# Nanobody mutations against a RelE/ParE family toxin

Target, a type II toxin-antitoxin system RelE/ParE family toxin from Bacteroidota: MARQIRYSVRASEEQEKLYEYLLVKFGEITVIETDQVIEKIKKQLTNMPFLGKTVKRKNWRLRYVIVKKKLKIYYRINKEYIEIASFRDVRMNPKTLNLKF

Starting nanobody, numbered sequentially: QVQLVESGGGLVQPGGSLRLSCAASGFTSSDKAMGWFRQDPGKEREFVAALNLNSGDTAYADSVKGRFTISRDNAKNTLYLQMNNPKPEDTAVYYCARSNSRFFLPRVLGYDYWGQGTQVTVSS

Backbone model:
Amino acid sequence: MARQIRYSVRASEEQEKLYEYLLVKFGEITVIETDQVIEKIKKQLTNMPFLGKTVKRKNWRLRYVIVKKKLKIYYRINKEYIEIASFRDVRMNPKTLNLKF
Amino acid sequence: QVQLVESGGGLVQPGGSLRLSCAASGFTSSDKAMGWFRQDPGKEREFVAALNLNSGDTAYADSVKGRFTISRDNAKNTLYLQMNNPKPEDTAVYYCARSNSRFFLPRVLGYDYWGQGTQVTVSS
């Protein structure tokens, strides 16, 4: 059975803030399209957990994918599930990521 | 009319287990989120766990990861919280909640429907 998706509290809050921002600035259609892309990526991660790039070579389980050239989705590979760890704009300083293994 | 009814609360020993249930009725769609929150007297409600009814995606507060499991039974329209290895700090009134939004939200303001609450007391 493919791994399930779990969200960290941080990622859940960041996704909500992203959707609030998109709704206000670009409208409901943009939110729906963005949600569909994120849902598709999550399904890909359950089947191909190593799809994303590693954040640190020593920590092969912490990875990210880039969506629409603007959004990084950080995730952790766990034995039983894939944890969505953070949603970040690609322009944000990597030193402020502050994710743990 | 939409309704959420919690049950299964009570007294439990540390290291034991307890299973909370939330019977949901009157809802017309399964593409929403449901969750468990808890509240100590004089404090704001605290997120415990949530489940997206369509995708099955979950989220857990760090304080309960590895000990609590959220699940559902679609045939009975029931949400569960399995509480394993409870600690005295888990003592609280536990609330079931449901969102009108299909987006996954770990915040109180993201939930539109609430149950009456069920008391869980973990003896010290």
């Amino acid at each position: 059975m493919a791994r399930q998706i779990r969200y960290s509290v941080r990622a859940s809050e960041e996704q909500e803030k992203l959707y609030e921002y998109l709704l206000v600035k670009f409208g409901e259609i943009t939110v729906i399209e963005t949600d569909q892309v994120i849902e598709k990526i999550k399904k890909q991660l359950t089947n191909m957990p190593f799809l994303g790039k590693t954040v640190k070579r020593k920590n092969w389980r912490l990875r990210y994918v880039i969506v629409k050239k603007k959004l990084k989705i950080y995730y952790r590979i766990n034995k039983e599930y894939i944890e969505i760890a953070s949603f970040r704009d690609v322009r944000m300083n990597p030193k402020t990521l502050n994710l743990k293994f | 009319q939409v309704q959420l009814v919690e049950s299964g609360g009570g007294l439990v020993q540390p290291g034991g287990s307890l299973r909370l249930s939330c019977a949901a009725s009157g809802f017309t769609s399964s593409d929403k989120a449901m969750g468990w929150f808890r509240q100590d007297p004089g404090k704001e409600r605290e997120f415990v766990a949530a489940l997206n009814l369509n995708s099955g995606d979950t989220a857990y507060a760090d304080s309960v990861k590895g000990r609590f499991t959220i699940s559902r039974d679609n045939a009975k329209n029931t949400l569960y919280l399995q509480m394993n290895n409870p600690k005295p700090e888990d003592t609280a009134v536990y609330y079931c909640a449901r969102s009108n939004s299909r987006f996954f939200l770990p915040r109180v303001l993201g939930y539109d429907y609430w149950g009456q609450g069920t008391q869980v007391t973990v003896s010290s």

All structures and binding outcomes here are computational predictions, not measurements.

## Aspartate 57 to glutamate, threonine 58 to isoleucine

Problem. Mutations are made in the template, the best nanobody so far. In CDR2, Asp57 packs on target Ile5 and Tyr7 and salt-bridges Lys42, near Glu39. Thr58 hydrogen-bonds backbone to backbone with target Ile5 and Tyr7. Is this variant expected to bind less well than the template?

Solution. Yes, weaker binding is predicted, and the template stays. No reliable pose emerges; glutamate keeps the charge but may be too long.

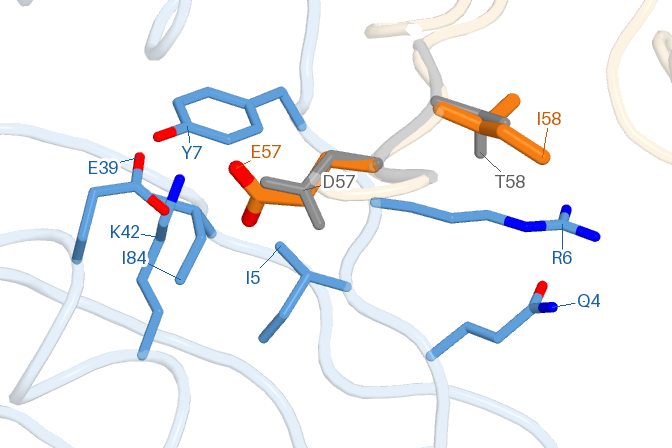
Glu57 and Ile58 overlaid on the template's pose near target Ile5, Tyr7 and Lys42, with old side chains gray, new ones orange and target residues blue. Dashes in these pictures mark polar contacts in a single prediction; the text counts only contacts that most of the models share.

## Proline 106 to valine, glycine 110 to arginine

Problem. In CDR3, Pro106 rests on target Ser12, while Gly110 makes no lasting contact. How does predicted affinity change?

Solution. It is predicted to rise sharply, making this the template. Val106 covers target Ser12 and Glu13, and Arg110 salt-bridges Glu20. Added packing or charge pairing on this acidic helix could be responsible.

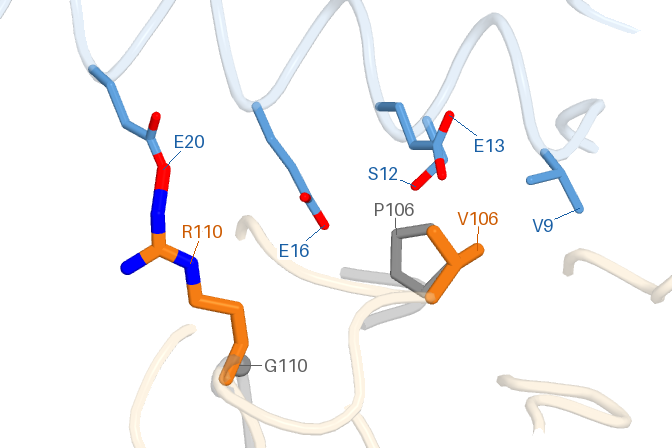
Val106 and Arg110 with target Ser12, Glu13 and Glu20.

## Alanine 59 to arginine, arginine 110 to lysine

Problem. Ala59 in CDR2 packs on target Tyr7, and Arg110 pairs with target Glu20. True or false: predicted binding weakens.

Solution. True, greatly; the template stays. The variant has no dependable pose. Lysine preserves the charge, so crowding by Arg59 is a plausible cause.

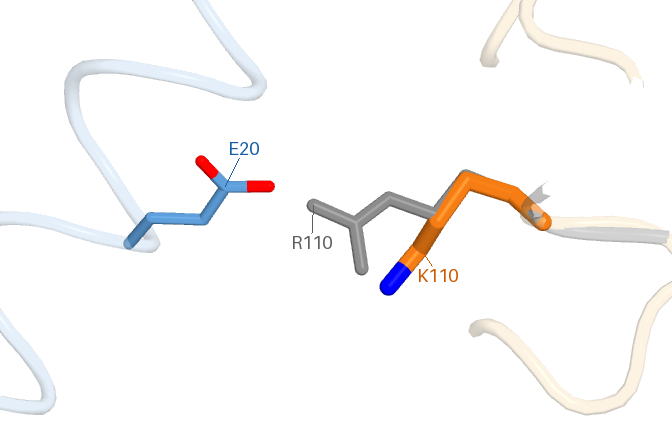
Lys110 overlaid on the template's pose near target Glu20.

## Aspartate 57 to glycine, phenylalanine 103 to tyrosine

Problem. Asp57 pairs with target Lys42; Phe103 in CDR3 lies against target Tyr19, Val31 and Asp35. Is the variant expected to bind less well?

Solution. Yes, far weaker binding is predicted, so neither mutation is kept. Placement is uncertain, but glycine cannot form a salt bridge, and tyrosine's hydroxyl may fit poorly.

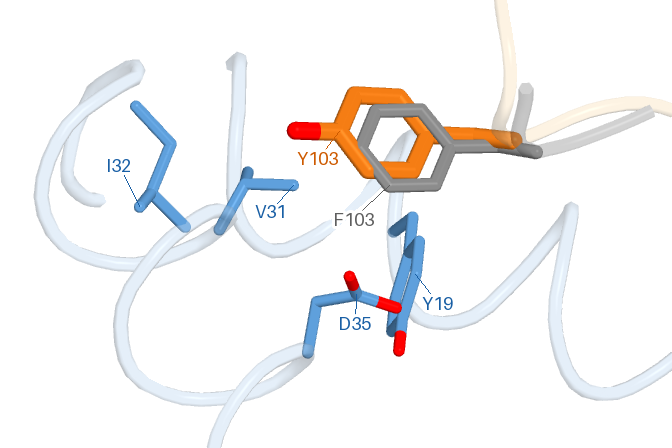
Tyr103 with target Tyr19, Val31 and Asp35.

## Aspartate 57 to serine, arginine 107 to proline

Problem. Asp57 salt-bridges target Lys42, and Arg107 in CDR3 salt-bridges target Glu16 and Glu20. What happens to predicted affinity?

Solution. It probably falls steeply; the template stays. No convincing pose is found. Both charges disappear, and proline may distort the loop.

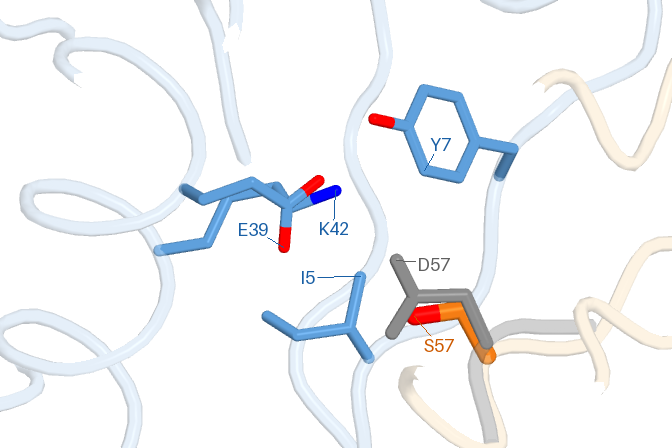
Ser57 overlaid on the template's pose near target Tyr7 and Lys42.

## Aspartate 57 to isoleucine, arginine 107 to lysine

Problem. The same residues, paired with target Lys42 and with Glu16 and Glu20, change again. True or false: the variant is predicted to bind less tightly.

Solution. True, much less, and it is dropped. Its pose is unreliable. Retaining positive charge at 107 does not suffice, perhaps because isoleucine cannot pair with target Lys42.

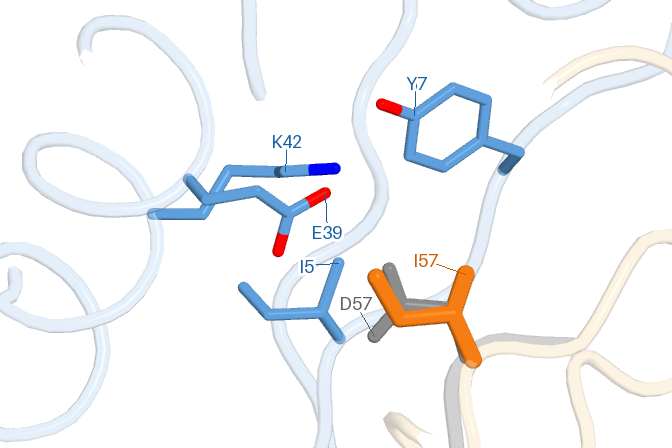
Ile57 with target Ile5, Tyr7 and Lys42.

## Aspartate 57 to leucine, arginine 102 to valine, phenylalanine 104 to tyrosine

Problem. Asp57 pairs with target Lys42. In CDR3, Arg102 pairs with target Asp35 and Phe104 packs on Glu16. Is the variant expected to bind less well?

Solution. Yes, much weaker binding is predicted; the template stays. Removing charged partners may hurt, but without a trustworthy pose the cause is unresolved.

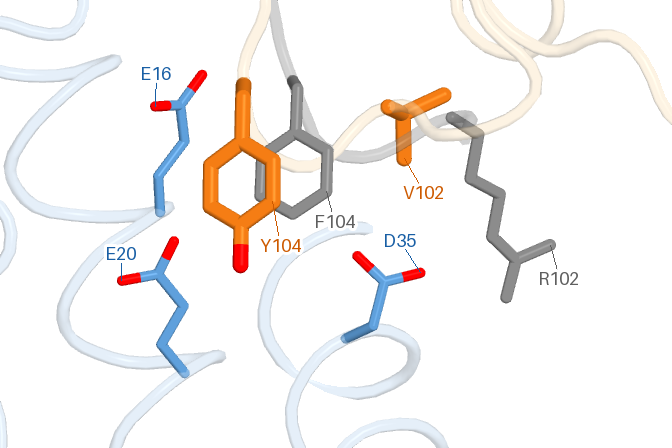
Tyr104 and Val102 overlaid on the template's pose near target Glu16 and Asp35.

## Serine 55 to lysine, phenylalanine 104 to alanine, leucine 109 to arginine

Problem. Ser55 in CDR2 grazes target Glu39, Phe104 rests on target Glu16, and Leu109 in CDR3 has no stable contact. How does predicted affinity change?

Solution. It probably rises, and all three mutations enter the template. Lys55 salt-bridges target Asp35 and Glu39, plausibly outweighing repulsion from nearby Lys42. Ala104 only brushes target Glu16, and Arg109 finds no steady partner.

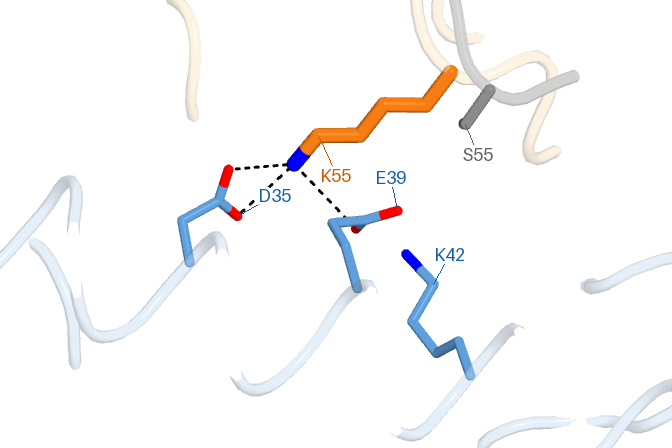
Lys55 with target Asp35, Glu39 and Lys42.

## Threonine 58 to valine, alanine 59 to serine, phenylalanine 103 to leucine

Problem. Thr58 bonds to the target strand's backbone, Ala59 touches target Tyr7, and Phe103 contacts target Tyr19 and Val31. True or false: predicted binding weakens.

Solution. True; the template stays. Val58 keeps the backbone bonds and packs on target Arg6, while Ser59 hydrogen-bonds to Tyr7's backbone. However, Leu103 trades target Val31 for Glu16, and Arg107 nears the like-charged target Lys17. These shifts may outweigh the gains.

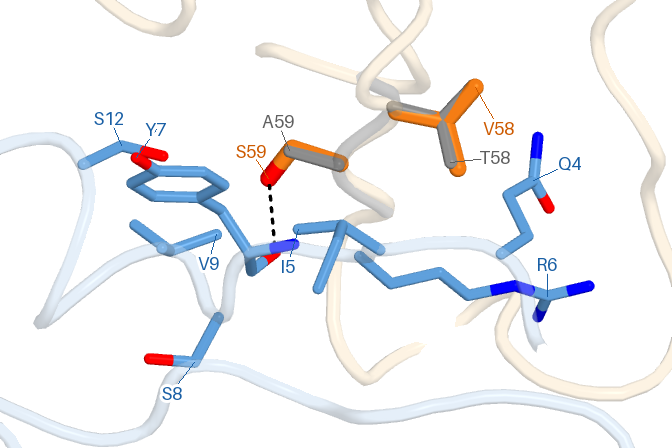
Val58 and Ser59 with target Ile5, Arg6 and Tyr7.

## Aspartate 57 to serine, alanine 104 to phenylalanine

Problem. Asp57 pairs with target Lys42, while Ala104 skims target Glu16. Is the variant expected to bind less well?

Solution. Yes, far weaker binding is predicted, and both mutations are discarded. Phe104 packs on target Glu16. Ser57 still touches target Ile5 and Tyr7 but loses the salt bridge, the likelier cost.

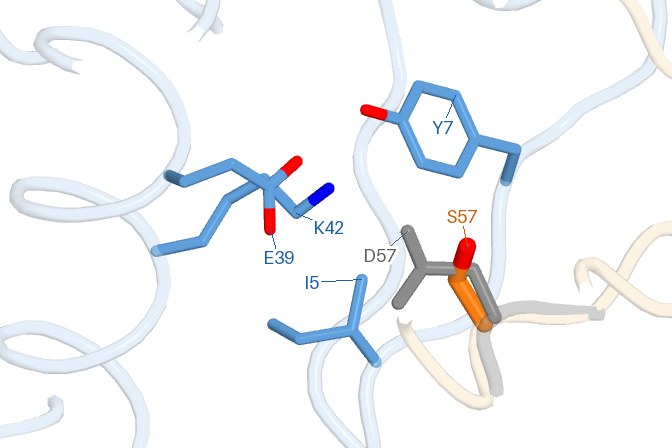
Ser57 with target Ile5, Tyr7 and Lys42.

## Aspartate 57 to phenylalanine, arginine 109 to leucine, arginine 110 to asparagine

Problem. Asp57 pairs with target Lys42 and Arg110 with target Glu16 and Glu20; Arg109 has no regular partner. How does predicted affinity respond?

Solution. It probably drops sharply; the template stays. Phe57 packs on target Ile5 and Tyr7, Leu109 remains unengaged, and Asn110 hydrogen-bonds to target Glu16, as do the backbones of binder Leu105 and Val106. This apparently cannot offset losing the salt bridges and Thr58's bond to target Ile5.

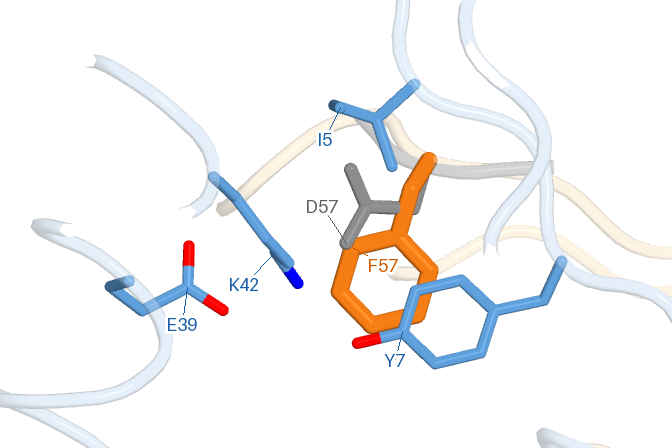
Phe57 with target Ile5, Tyr7 and Lys42.

## Leucine 105 to asparagine, valine 106 to threonine

Problem. In CDR3, Leu105 lightly touches target Tyr7 and Ser12, and Val106 covers target Val9, Ser12 and Glu13. True or false: predicted binding weakens.

Solution. True, so the template stays. Asn105 hydrogen-bonds to target Glu16 and Thr106 to Glu13, but packing is lost between position 106 and target Ser12 and Glu13, and between Arg107 and target Glu16. Nonpolar contact seems more valuable here.

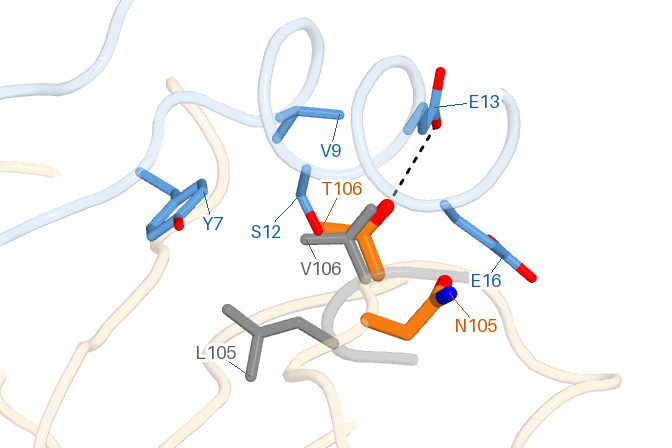
Asn105 and Thr106 with target Val9, Ser12, Glu13 and Glu16.

## Arginine 102 to leucine, arginine 110 to leucine

Problem. Arg102 now pairs with target Glu28, and Arg110 with target Glu16 and Glu20. Is the variant expected to bind less well?

Solution. No, comparable binding is predicted, and the template stays. Leu102 grazes target Ile32 and Leu110 packs on Glu16. Binder Leu105 gains packing on target Ser12 and a backbone bond to Glu16, while Phe103 swaps target Val31 for Glu20. These salt bridges appear replaceable, perhaps through such repacking.

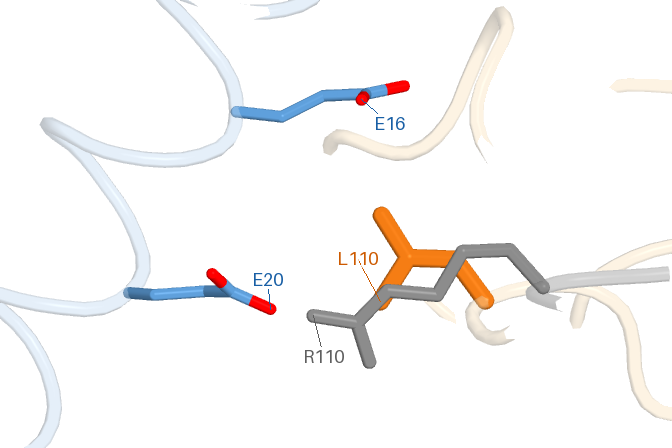
Leu110 with target Glu16 and Glu20.

## Threonine 58 to aspartate, serine 99 to threonine

Problem. Thr58 makes backbone bonds with target Ile5 and Tyr7; Ser99 in CDR3 has no persistent contact. How does predicted affinity change?

Solution. It probably rises, and this becomes the template. Asp58 loses the bond to target Ile5 but keeps that to Tyr7, and it packs on and salt-bridges Arg6. Since Thr99 remains unengaged, the new charge pair is the likelier cause.

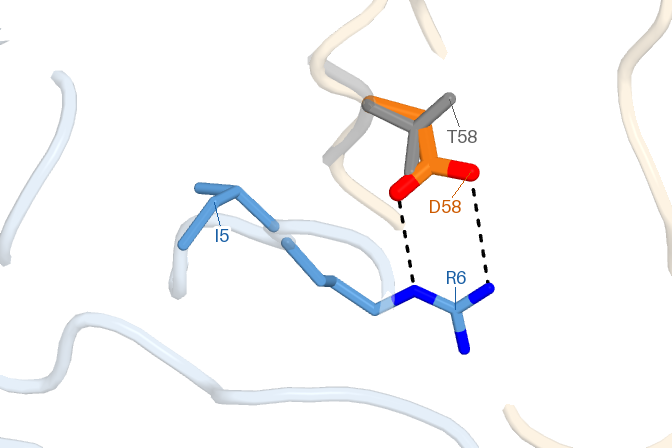
Asp58 with target Ile5 and Arg6.

## Alanine 104 to tyrosine, arginine 107 to tyrosine

Problem. Ala104 brushes target Glu16; Arg107 packs on target Glu13 and Glu16 and salt-bridges Glu16 and Glu20. True or false: predicted binding weakens.

Solution. True, by a wide margin; the template stays. Tyr104 finds no steady contact. Tyr107 keeps the packing without the salt bridges, suggesting that charge matters here.

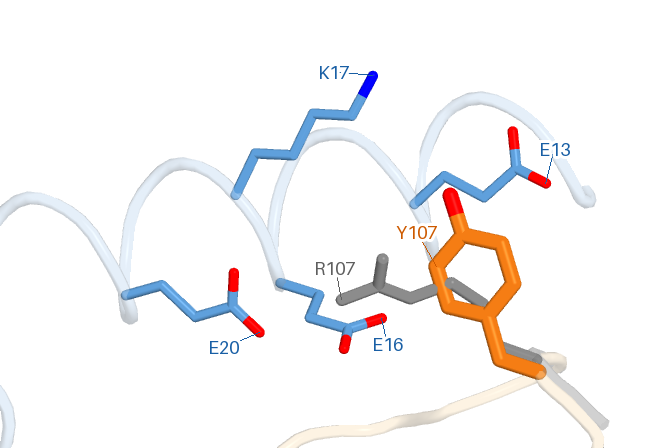
Tyr107 with target Glu13, Glu16 and Glu20.

## Aspartate 57 to phenylalanine, phenylalanine 103 to leucine

Problem. Asp57 pairs with target Lys42, and Phe103 spans target Tyr19, Val31 and Asp35. Is the variant expected to bind less well?

Solution. Yes, far weaker binding is predicted; neither mutation is kept. Phe57 packs on target Ile5 and Tyr7 without the salt bridge. Leu103 holds target Tyr19 but exchanges Val31 and Asp35 for Gln15 and Glu16. Both losses may contribute.

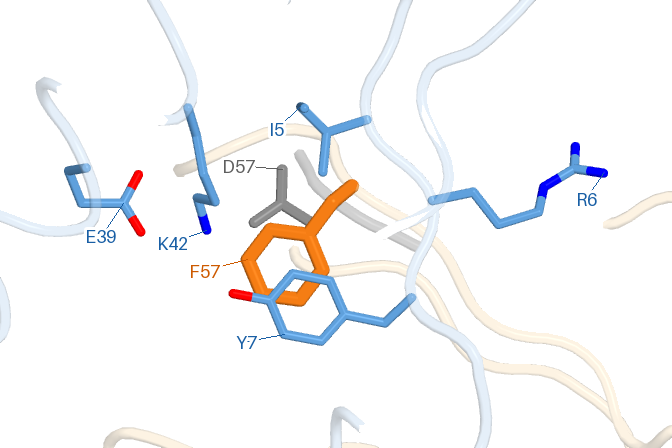
Phe57 with target Ile5, Tyr7 and Lys42.

## Phenylalanine 103 to arginine, alanine 104 to phenylalanine

Problem. Phe103 contacts target Tyr19, Val31 and Asp35, while Ala104 skims target Glu16. What happens to predicted affinity?

Solution. It probably falls, and the template stays. Arg103 retains only target Tyr19, and Arg102 releases target Glu28. Phe104 reaches target Tyr7 and Leu105 packs on target Glu16, seemingly too little to replace the ring at 103.

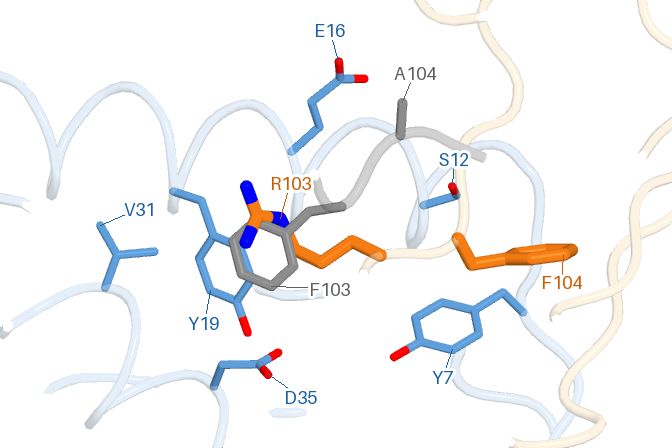
Arg103 and Phe104 with target Tyr7, Tyr19, Val31 and Asp35.

## What the predictions favor

The best design carries Lys55, Asp58, Thr99, Ala104, Val106, Arg109 and Arg110. It has a confidently modelled interface and is predicted to bind far better than the start.

Final nanobody: QVQLVESGGGLVQPGGSLRLSCAASGFTSSDKAMGWFRQDPGKEREFVAALNLNKGDDAYADSVKGRFTISRDNAKNTLYLQMNNPKPEDTAVYYCARTNSRFALVRVRRYDYWGQGTQVTVSS

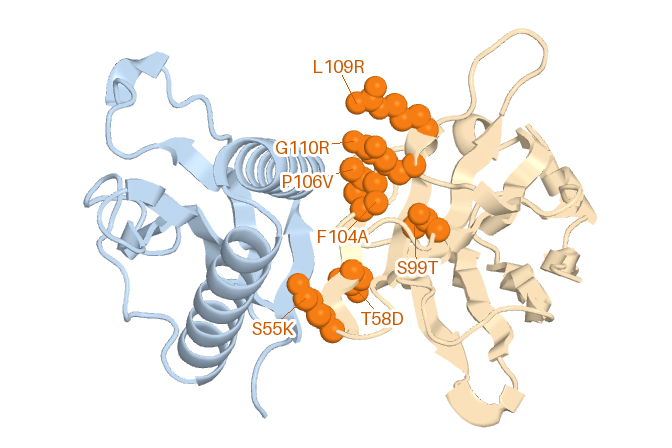
The final complex, with the target pale blue, the binder pale orange and side chains differing from the start as orange spheres.

Because mutations come in groups, individual preferences are inferred. In CDR2, the predictions favor complementary charges: Lys55 for target Asp35 and Glu39, Asp57 for Lys42, and Asp58 for Arg6. A small residue at 59 suits target Tyr7. Framework Phe47, Tyr60 and Lys65, never varied, meet target Val9, Arg6 and Glu83.

In CDR3, they favor phenylalanine at 103 against target Tyr19 and Val31, nonpolar residues at 105 and 106, and arginine at 107 for target Glu16 and Glu20. Position 104 needs no ring, and the arginines at 102 and 110 can together give way to leucine.

Above all, the predictions argue against replacing Asp57, since every variant that does so fares worse. They also discourage removing Phe103's ring or Arg107, and trading nonpolar packing on the helix for hydrogen bonds.